# Exploring a nanobody interface with a YdaS/YdaT antitoxin

Our target is a putative YdaS/YdaT antitoxin from Giesbergeria: MNPIPIEARRELAKKSGIGDDYLYQVLTRRKPASLELCINLERESQRAITCEDLRPDIDWAYLRGTAKATTTEQGAGHA

We start from this nanobody: QVQLQESGGGLVQPGGSLRLSCAASGRISSDDPMSWFRQAPGKEREFVAVALWGGDRTFYADSVQGRFTVSRDDAKNTVYLQMNSLKPEDTAVYYCAITVYYGYYSDKYYWGQGTQVTVSS

Backbone model:
């Protein structure tokens, strides 16, 4: 995938508390993003970059579509 | 070859609104981000906003978030900047740019000529 323009990338890296070079490697999939980083980058980019962009291997559609998934830790139902 | 032409600048009162346009001529891809920058007298050029690939992927500098909206019309090769709640500190020459190459350390842009926005009583 294409990285974002360098000035926007620098602004996003600063807002996200990570290095600019590291963000470039994550956006170009040279390094994997943790799930926490995916969420933070989506938040700080105002959804310009999404979790689906960063980790297409994760079933984000399930996570976003299921209600109240906070109970899955014990195998309990959903709220 | 790509040429960019901004329009829509002018003089406006604080709290007012302006809409800038930037038309691109030549071949561009819908995947090429289109950005707005601004430069006030005596200051360095600063990033304002970018419309990434797809019309709803936008990102803003903190100083303008919530007041400015960037959008693009790929059929017209045009990017827009709607500027609301303008303040005197928004006074600057506004430049449109399109990113045509991404380097690890640098990008390549085509730049417009700029349009003056002045926010004054």
């Amino acid at each position: 995938m294409n990285p974002i323009p360098i000035e926007a990338r620098r602004e996003l890296a600063k807002k996200s508390g990570i290095g600019d070079d590291y963000l470039y490697q994550v956006l170009t999939r040279r390094k994997p993003a943790s799930l926490e980083l995916c969420i933070n980058l989506e938040r700080e980019s105002q959804r310009a970059i999404t979790c689906e962009d960063l980790r297409p291997d994760i079933d984000w559609a399930y996570l976003r579509g299921t209600a109240k998934a906070t109970t899955t830790e014990q195998g309990a139902g959903h709220a | 070859q790509v040429q960019l032409q901004e329009s829509g600048g002018g003089l406006v009162q604080p709290g007012g609104s302006l809409r800038l346009s930037c038309a691109a001529s030549g071949r561009i891809s819908s995947d090429d981000p289109m950005s707005w920058f601004r430069q006030a007298p005596g200051k360095e050029r600063e990033f304002v906003a970018v419309a990434l690939w797809g019309g709803d992927r936008t990102f803003y500098a903190d100083s303008v978030q919530g007041r400015f909206t960037v959008s693009r019309d790929d059929a017209k090769n045009t990017v827009y900047l709607q500027m609301n709640s303008l303040k005197p500190e928004d006074t600057a020459v506004y430049y449109c740019a399109i990113t045509v190459y991404y380097g690890y350390y640098s990008d390549k842009y085509y730049w417009g000529q700029g349009t003056q926005v002045t926010v004054s009583s």

The site combines the target's N-terminal loop, Met1 to Pro5, the helix carrying Glu7, Ala8, Glu11 and Lys15, and a loop around Ala48, with Tyr24 and Arg30 also in reach. The binder meets it with its CDRs and part of its framework. Numbering runs sequentially along each chain, without an antibody scheme. Every structure and binding outcome we discuss is computed, not measured.

## Trial 1: V50M

The V50M form is predicted to perform worse than the running best, our starting design. In CDR2, Val50 rests on the target's Pro5. Methionine also reaches Ile4, but the binder's Leu52 loses Ile4 and its Phe59 loses Lys15. The longer side chain may crowd its neighbours.

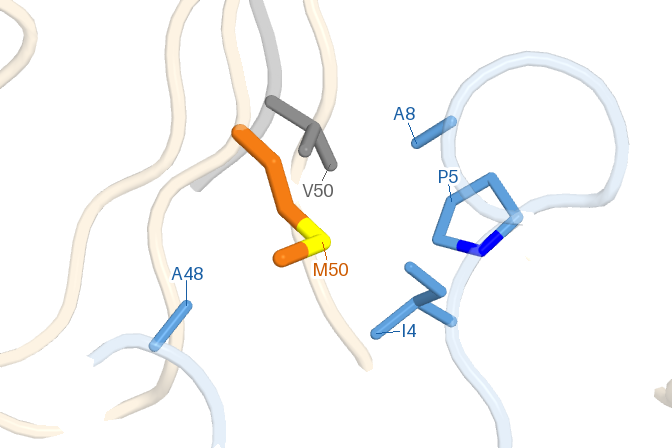
V50M beside target Ile4 and Pro5, with the old side chain gray, the new one orange and target residues blue. The close-ups each come from a single predicted structure, whose polar contacts are dashed; the discussion ignores those that don't recur across predictions.

## Trial 2: Y102D

With Y102D, the binder is expected to bind more loosely. Tyr102, in CDR3, covers the target's Pro3, Ile4 and Pro5, whereas aspartate finds no steady partner. The binder's Tyr101 picks up Pro3, but Tyr104 lets go of target Arg9, Asp21 and Tyr24. A small, charged group probably suits this nonpolar stretch poorly.

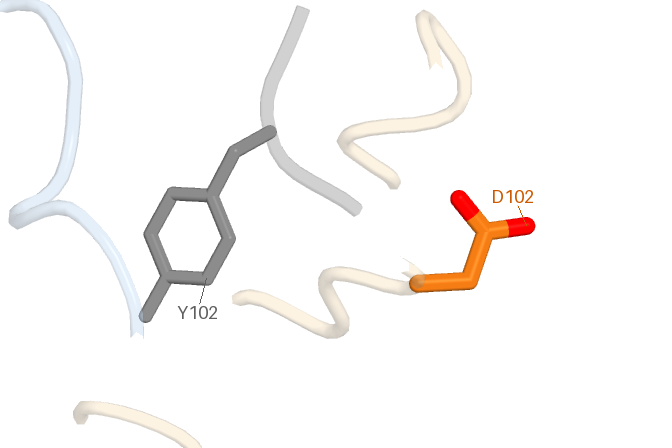
Y102D, with the old binder laid onto the new pose and no target residue close enough to draw.

## Trial 3: P33I + V50K

If we apply P33I + V50K, predicted binding drops sharply. Pro33 in CDR1 and Val50 both sit against the target's Pro5, and the variant cannot be placed reliably. Burying lysine there could be costly, as could losing proline's rigidity, but we cannot separate the two.

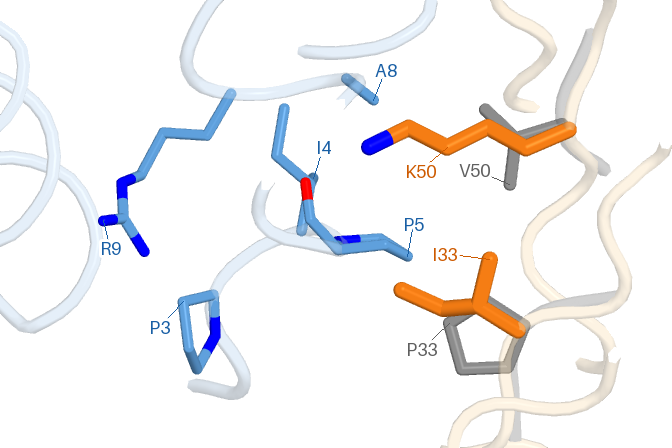
P33I + V50K laid onto the earlier pose, near target Ile4, Pro5 and Ala8.

## Trial 4: Y102T + D107K

The Y102T + D107K form performs far worse than the running best in the prediction. We give up the ring over target Pro3 to Pro5, along with CDR3's Asp107, which hydrogen-bonds to the backbone of target Ile6. Lysine might seem a good match for the target's nearby Glu7, but no trustworthy pose emerges to show what either replacement does.

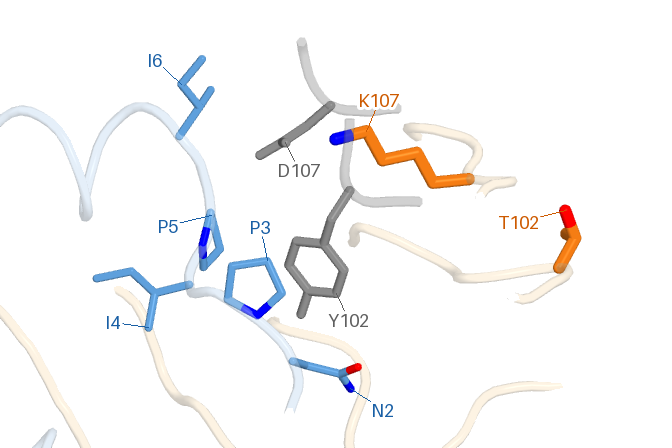
Y102T + D107K laid onto the earlier pose, along target Asn2 to Ile6.

## Trial 5: D107Q

Once D107Q is adopted, the modelled binder holds the target more tightly. Glutamine keeps the backbone hydrogen bond to target Ile6 and removes a negative charge beside Glu7, which plausibly relieves repulsion. In the framework, Phe47 gains target Glu11, while Tyr60 and Gln65 hydrogen-bond to Lys15. The binder's Tyr102 leaves Pro3 to Pro5, so that packing appears dispensable here. This is our new running best.

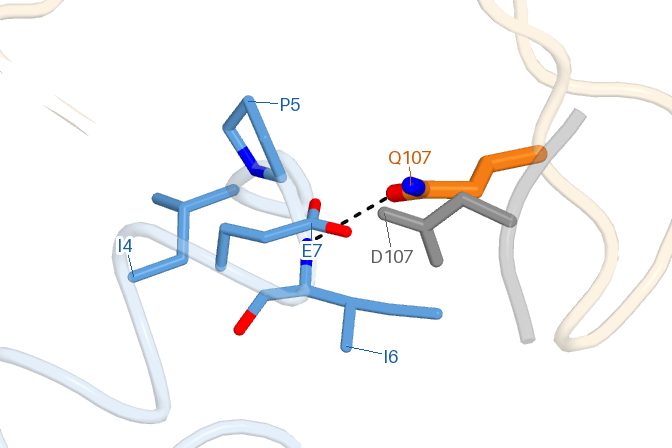
D107Q beside target Pro5, Ile6 and Glu7.

## Trial 6: F59I + Y105D

Apply F59I + Y105D, and predicted binding goes up. In CDR2, Phe59 spreads over target Ala8, Glu11, Leu12, Lys15 and Ser45, while isoleucine touches only Ala48. In CDR3, Tyr105 lies against target Tyr24 and Arg30, hydrogen-bonding to the latter; aspartate instead hydrogen-bonds to Tyr24 and forms a salt bridge with Arg30. That charge pairing may help, though neither mutation is tested alone. We carry both forward.

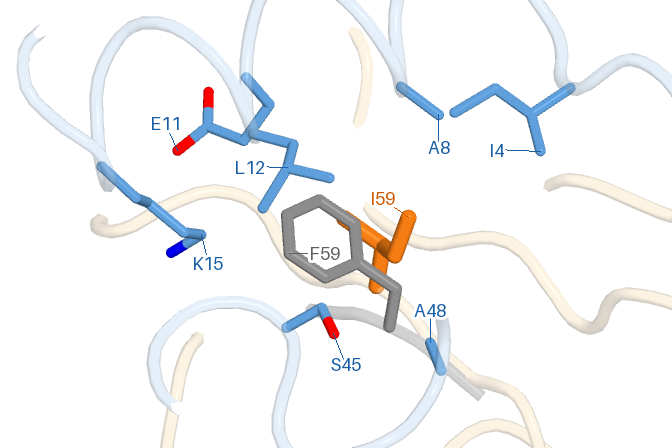
F59I among target Ala8, Glu11, Leu12, Lys15, Ser45 and Ala48.

## Trial 7: Y101D + Q107Y

Against the target, Y101D + Q107Y is computed to do worse than the running best. CDR3's Tyr101 lies along target Pro3 and Ile4 and hydrogen-bonds to the Ile4 backbone; aspartate merely grazes Pro3. Tyrosine at 107 moves to Pro3, giving up glutamine's bond to the Ile6 backbone, although the binder's Tyr109 now bonds there. Either change could loosen the hold on this segment.

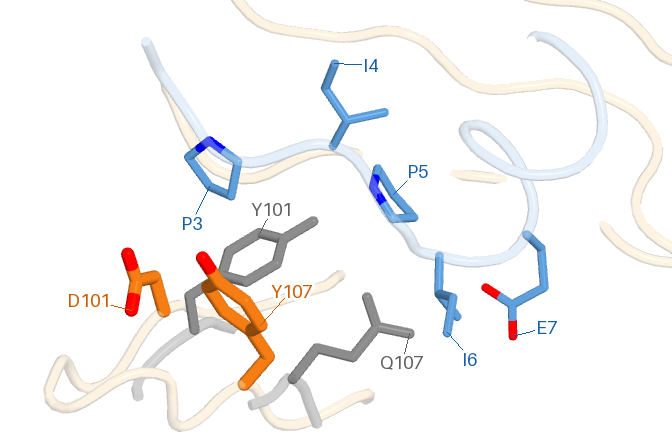
Y101D + Q107Y along target Pro3 to Glu7.

## Trial 8: P33G + Y109D

With P33G + Y109D, we expect much looser binding. The variant has no dependable pose, so we reason from the old contacts. Glycine removes the ring that meets target Pro5 and may make CDR1 floppier. Aspartate replaces a CDR3 tyrosine that hydrogen-bonds to target Glu7, potentially setting acid against acid.

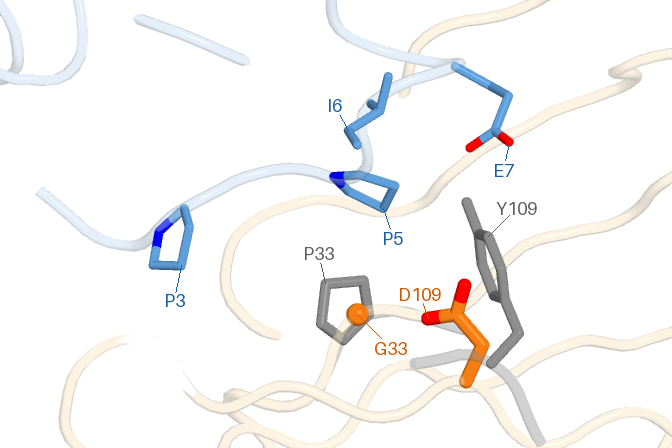
P33G + Y109D laid onto the earlier pose, near target Pro5 and Glu7.

## Trial 9: D31T + W53Y

If D31T + W53Y is applied, modelled binding goes down. Position 31, in CDR1, only brushes target Asn2 with either residue. Trp53, in CDR2, covers Asn2 and Ile4, while tyrosine keeps just Asn2. The binder's Ile59 gains target Ala8, but losing the larger ring's reach to Ile4 may matter more.

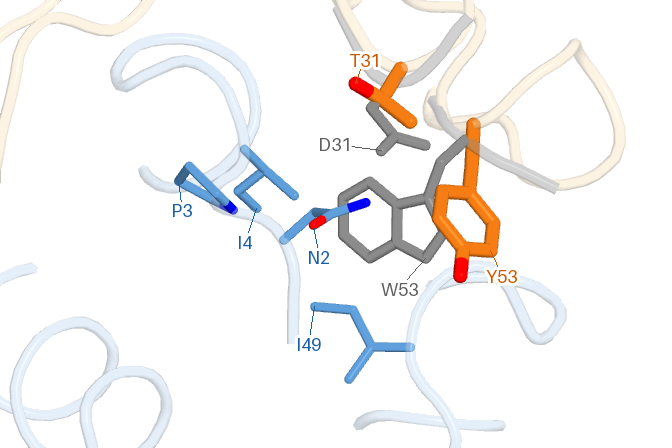
D31T + W53Y near target Asn2, Pro3, Ile4 and Ile49.

## Trial 10: T58Y + Y109H

The T58Y + Y109H form is predicted to outperform the running best. Position 58, in CDR2, skims target Ser45 and Ala48 before and after, and histidine preserves tyrosine's hydrogen bond and packing with Glu7. Elsewhere, the binder's Gln107 gains a hydrogen bond to Glu7 and Ile59 reaches Ala8, while Asp105 loses its salt bridge with Arg30. Perhaps the smaller ring lets glutamine approach Glu7, but the credit belongs to the pair. We keep both.

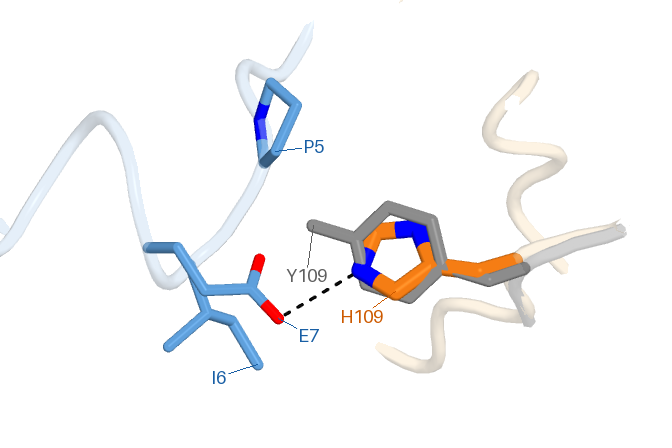
Y109H beside target Pro5, Ile6 and Glu7.

## Trial 11: L52I + D105L

Once we introduce L52I + D105L, the binder is expected to bind far more loosely. In CDR2, isoleucine retains Leu52's contact with target Ile4 and adds Ala48. Leucine at 105 still touches target Tyr24 but cannot make aspartate's hydrogen bond. That loss may contribute, though the contacts hardly explain so large a fall.

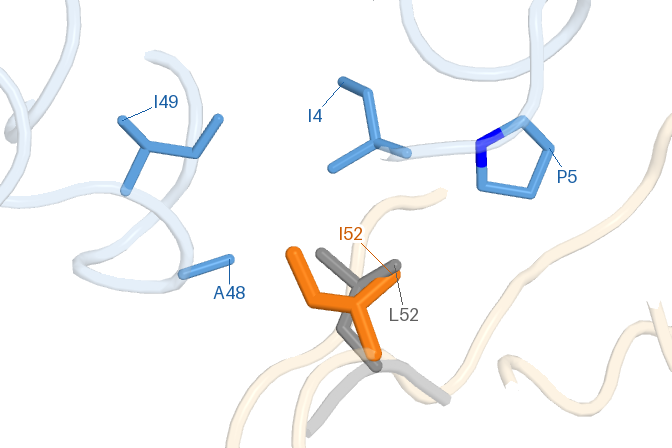
L52I among target Ile4, Pro5, Ala48 and Ile49.

## Trial 12: L52V + H109R

Apply L52V + H109R, and predicted binding falls steeply. Valine still meets target Ile4, and arginine trades histidine's hydrogen bond and packing at Glu7 for a salt bridge. The binder's Trp53 gains contacts with target Asn2 and Ile49, but Gln107 loses Ile6 entirely and Asp105 stops packing against Tyr24. The new salt bridge may come at the expense of CDR3's fit.

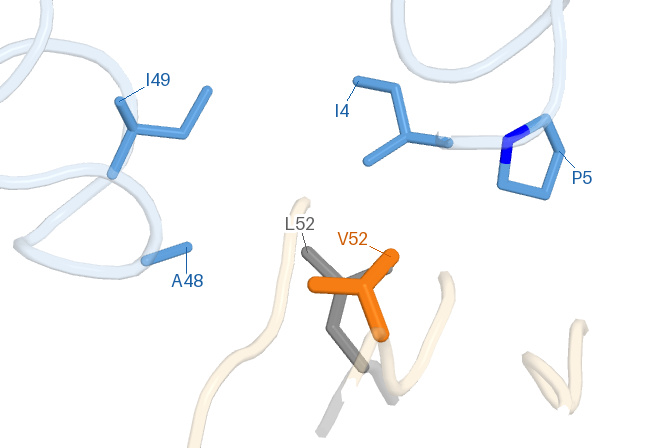
L52V near target Ile4, Pro5, Ala48 and Ile49.

## Trial 13: Y58P

In the prediction, the Y58P form trails the running best. Like tyrosine, proline makes only glancing contact with target Ser45 and Ala48, so the contacts offer no explanation. Proline may strain the backbone between the binder's Arg57 and Ile59, which both engage the target.

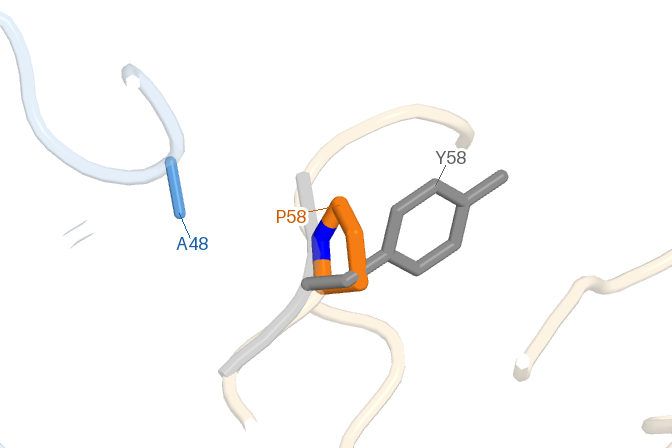
Y58P beside target Ala48.

## Trial 14: V50M + Y101D

With V50M + Y101D, the modelled binder binds much more loosely, and its pose shifts. Methionine again reaches target Ile4 and again Leu52 loses it, while the binder's Pro33 leaves Pro5. Aspartate at 101 keeps target Pro3 but loses tyrosine's packing and backbone bond at Ile4. New contacts, including binder Ile59 with Ile4, apparently cannot compensate.

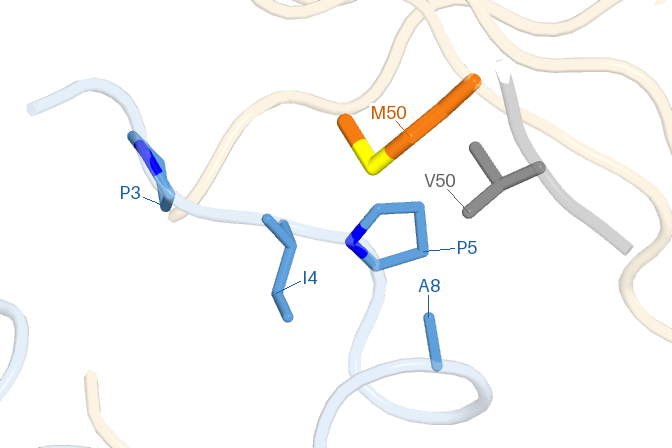
V50M with target Pro3, Ile4, Pro5 and Ala8.

## Trial 15: T99V

If we apply T99V, computed binding goes down. Thr99, in CDR3, now scarcely reaches target Pro5, and valine packs against it more fully. Yet the binder's Gln107 loses its hydrogen bond to Glu7, and His109 stops packing there. Those losses may outweigh the added nonpolar contact.

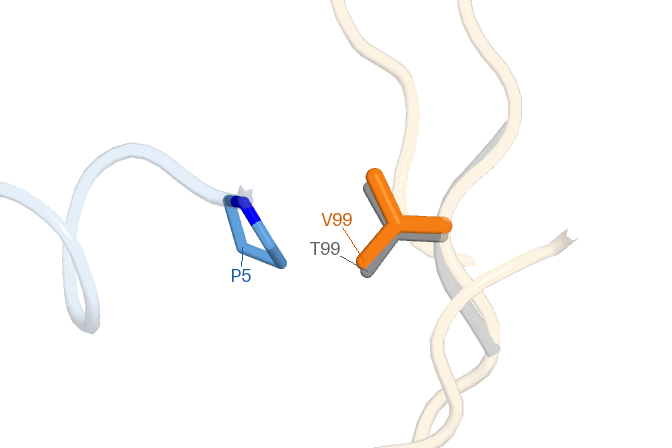
T99V beside target Pro5.

## Trial 16: D31L + L52T

Against the target, D31L + L52T is predicted to fare far worse than the running best. Position 31 stays at the fringe of target Asn2, while threonine at 52 nearly loses leucine's contact with Ile4. All our replacements for Leu52 branch close to the backbone, so leucine's shape may matter, although each comes with another mutation.

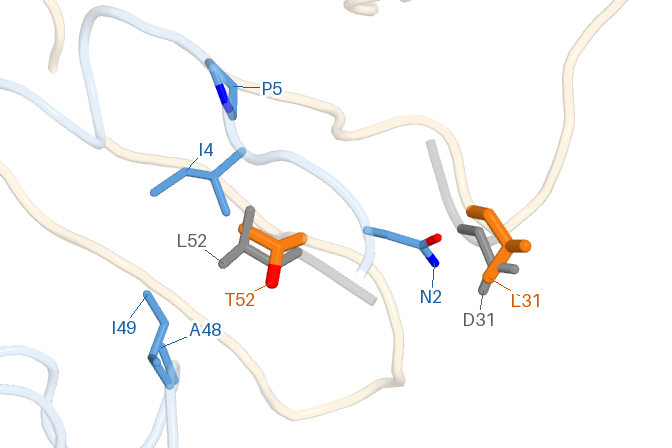
D31L + L52T near target Asn2, Ile4, Pro5, Ala48 and Ile49.

## The resulting design

Our best design comes from trial 10 and carries T58Y + F59I + Y105D + D107Q + Y109H. It has a confidently modelled interface and is predicted to bind far better than the start.

Its sequence is: QVQLQESGGGLVQPGGSLRLSCAASGRISSDDPMSWFRQAPGKEREFVAVALWGGDRYIYADSVQGRFTVSRDDAKNTVYLQMNSLKPEDTAVYYCAITVYYGYDSQKHYWGQGTQVTVSS

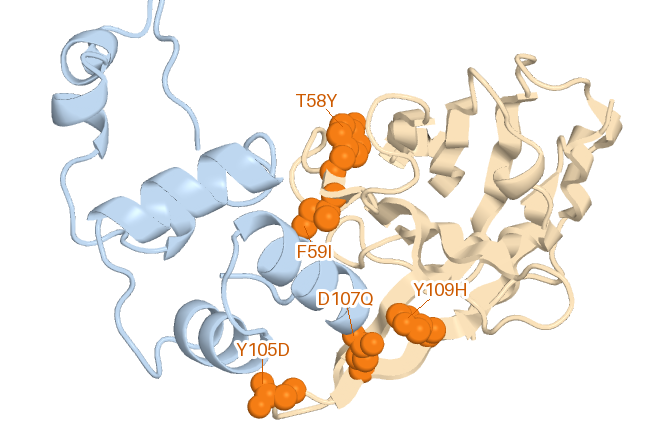
The final complex, with the target pale blue, the binder pale orange and side chains that differ from the start as orange spheres.

## What this target wants

The predictions favor close, largely nonpolar packing around the target's N-terminal loop. The binder's Pro33 and Val50 meet Pro5, while Leu52, Trp53 and Tyr101 surround Ile4, the tyrosine also bonding to its backbone.

At target Ile6 and Glu7, they favor neutral hydrogen-bonding side chains, Gln107 and His109, with Phe37 and Phe47 packing alongside. Farther out, the binder's Ile59 touches Ala8 and Ala48, Asp105 hydrogen-bonds to Tyr24, Arg57 pairs with target Asp53, and Tyr60, Asp62 and Gln65 hold Lys15.

The predictions argue against longer side chains at binder position 50, aspartate at 102, proline at 58 and valine at 99. More tentatively, since the mutations come in pairs, they discourage replacing Pro33, Leu52, Trp53 or Tyr101, or putting a charge at 109. Above all, they favor additions that leave the neighbouring contacts along target Ile4 to Glu7 well supported.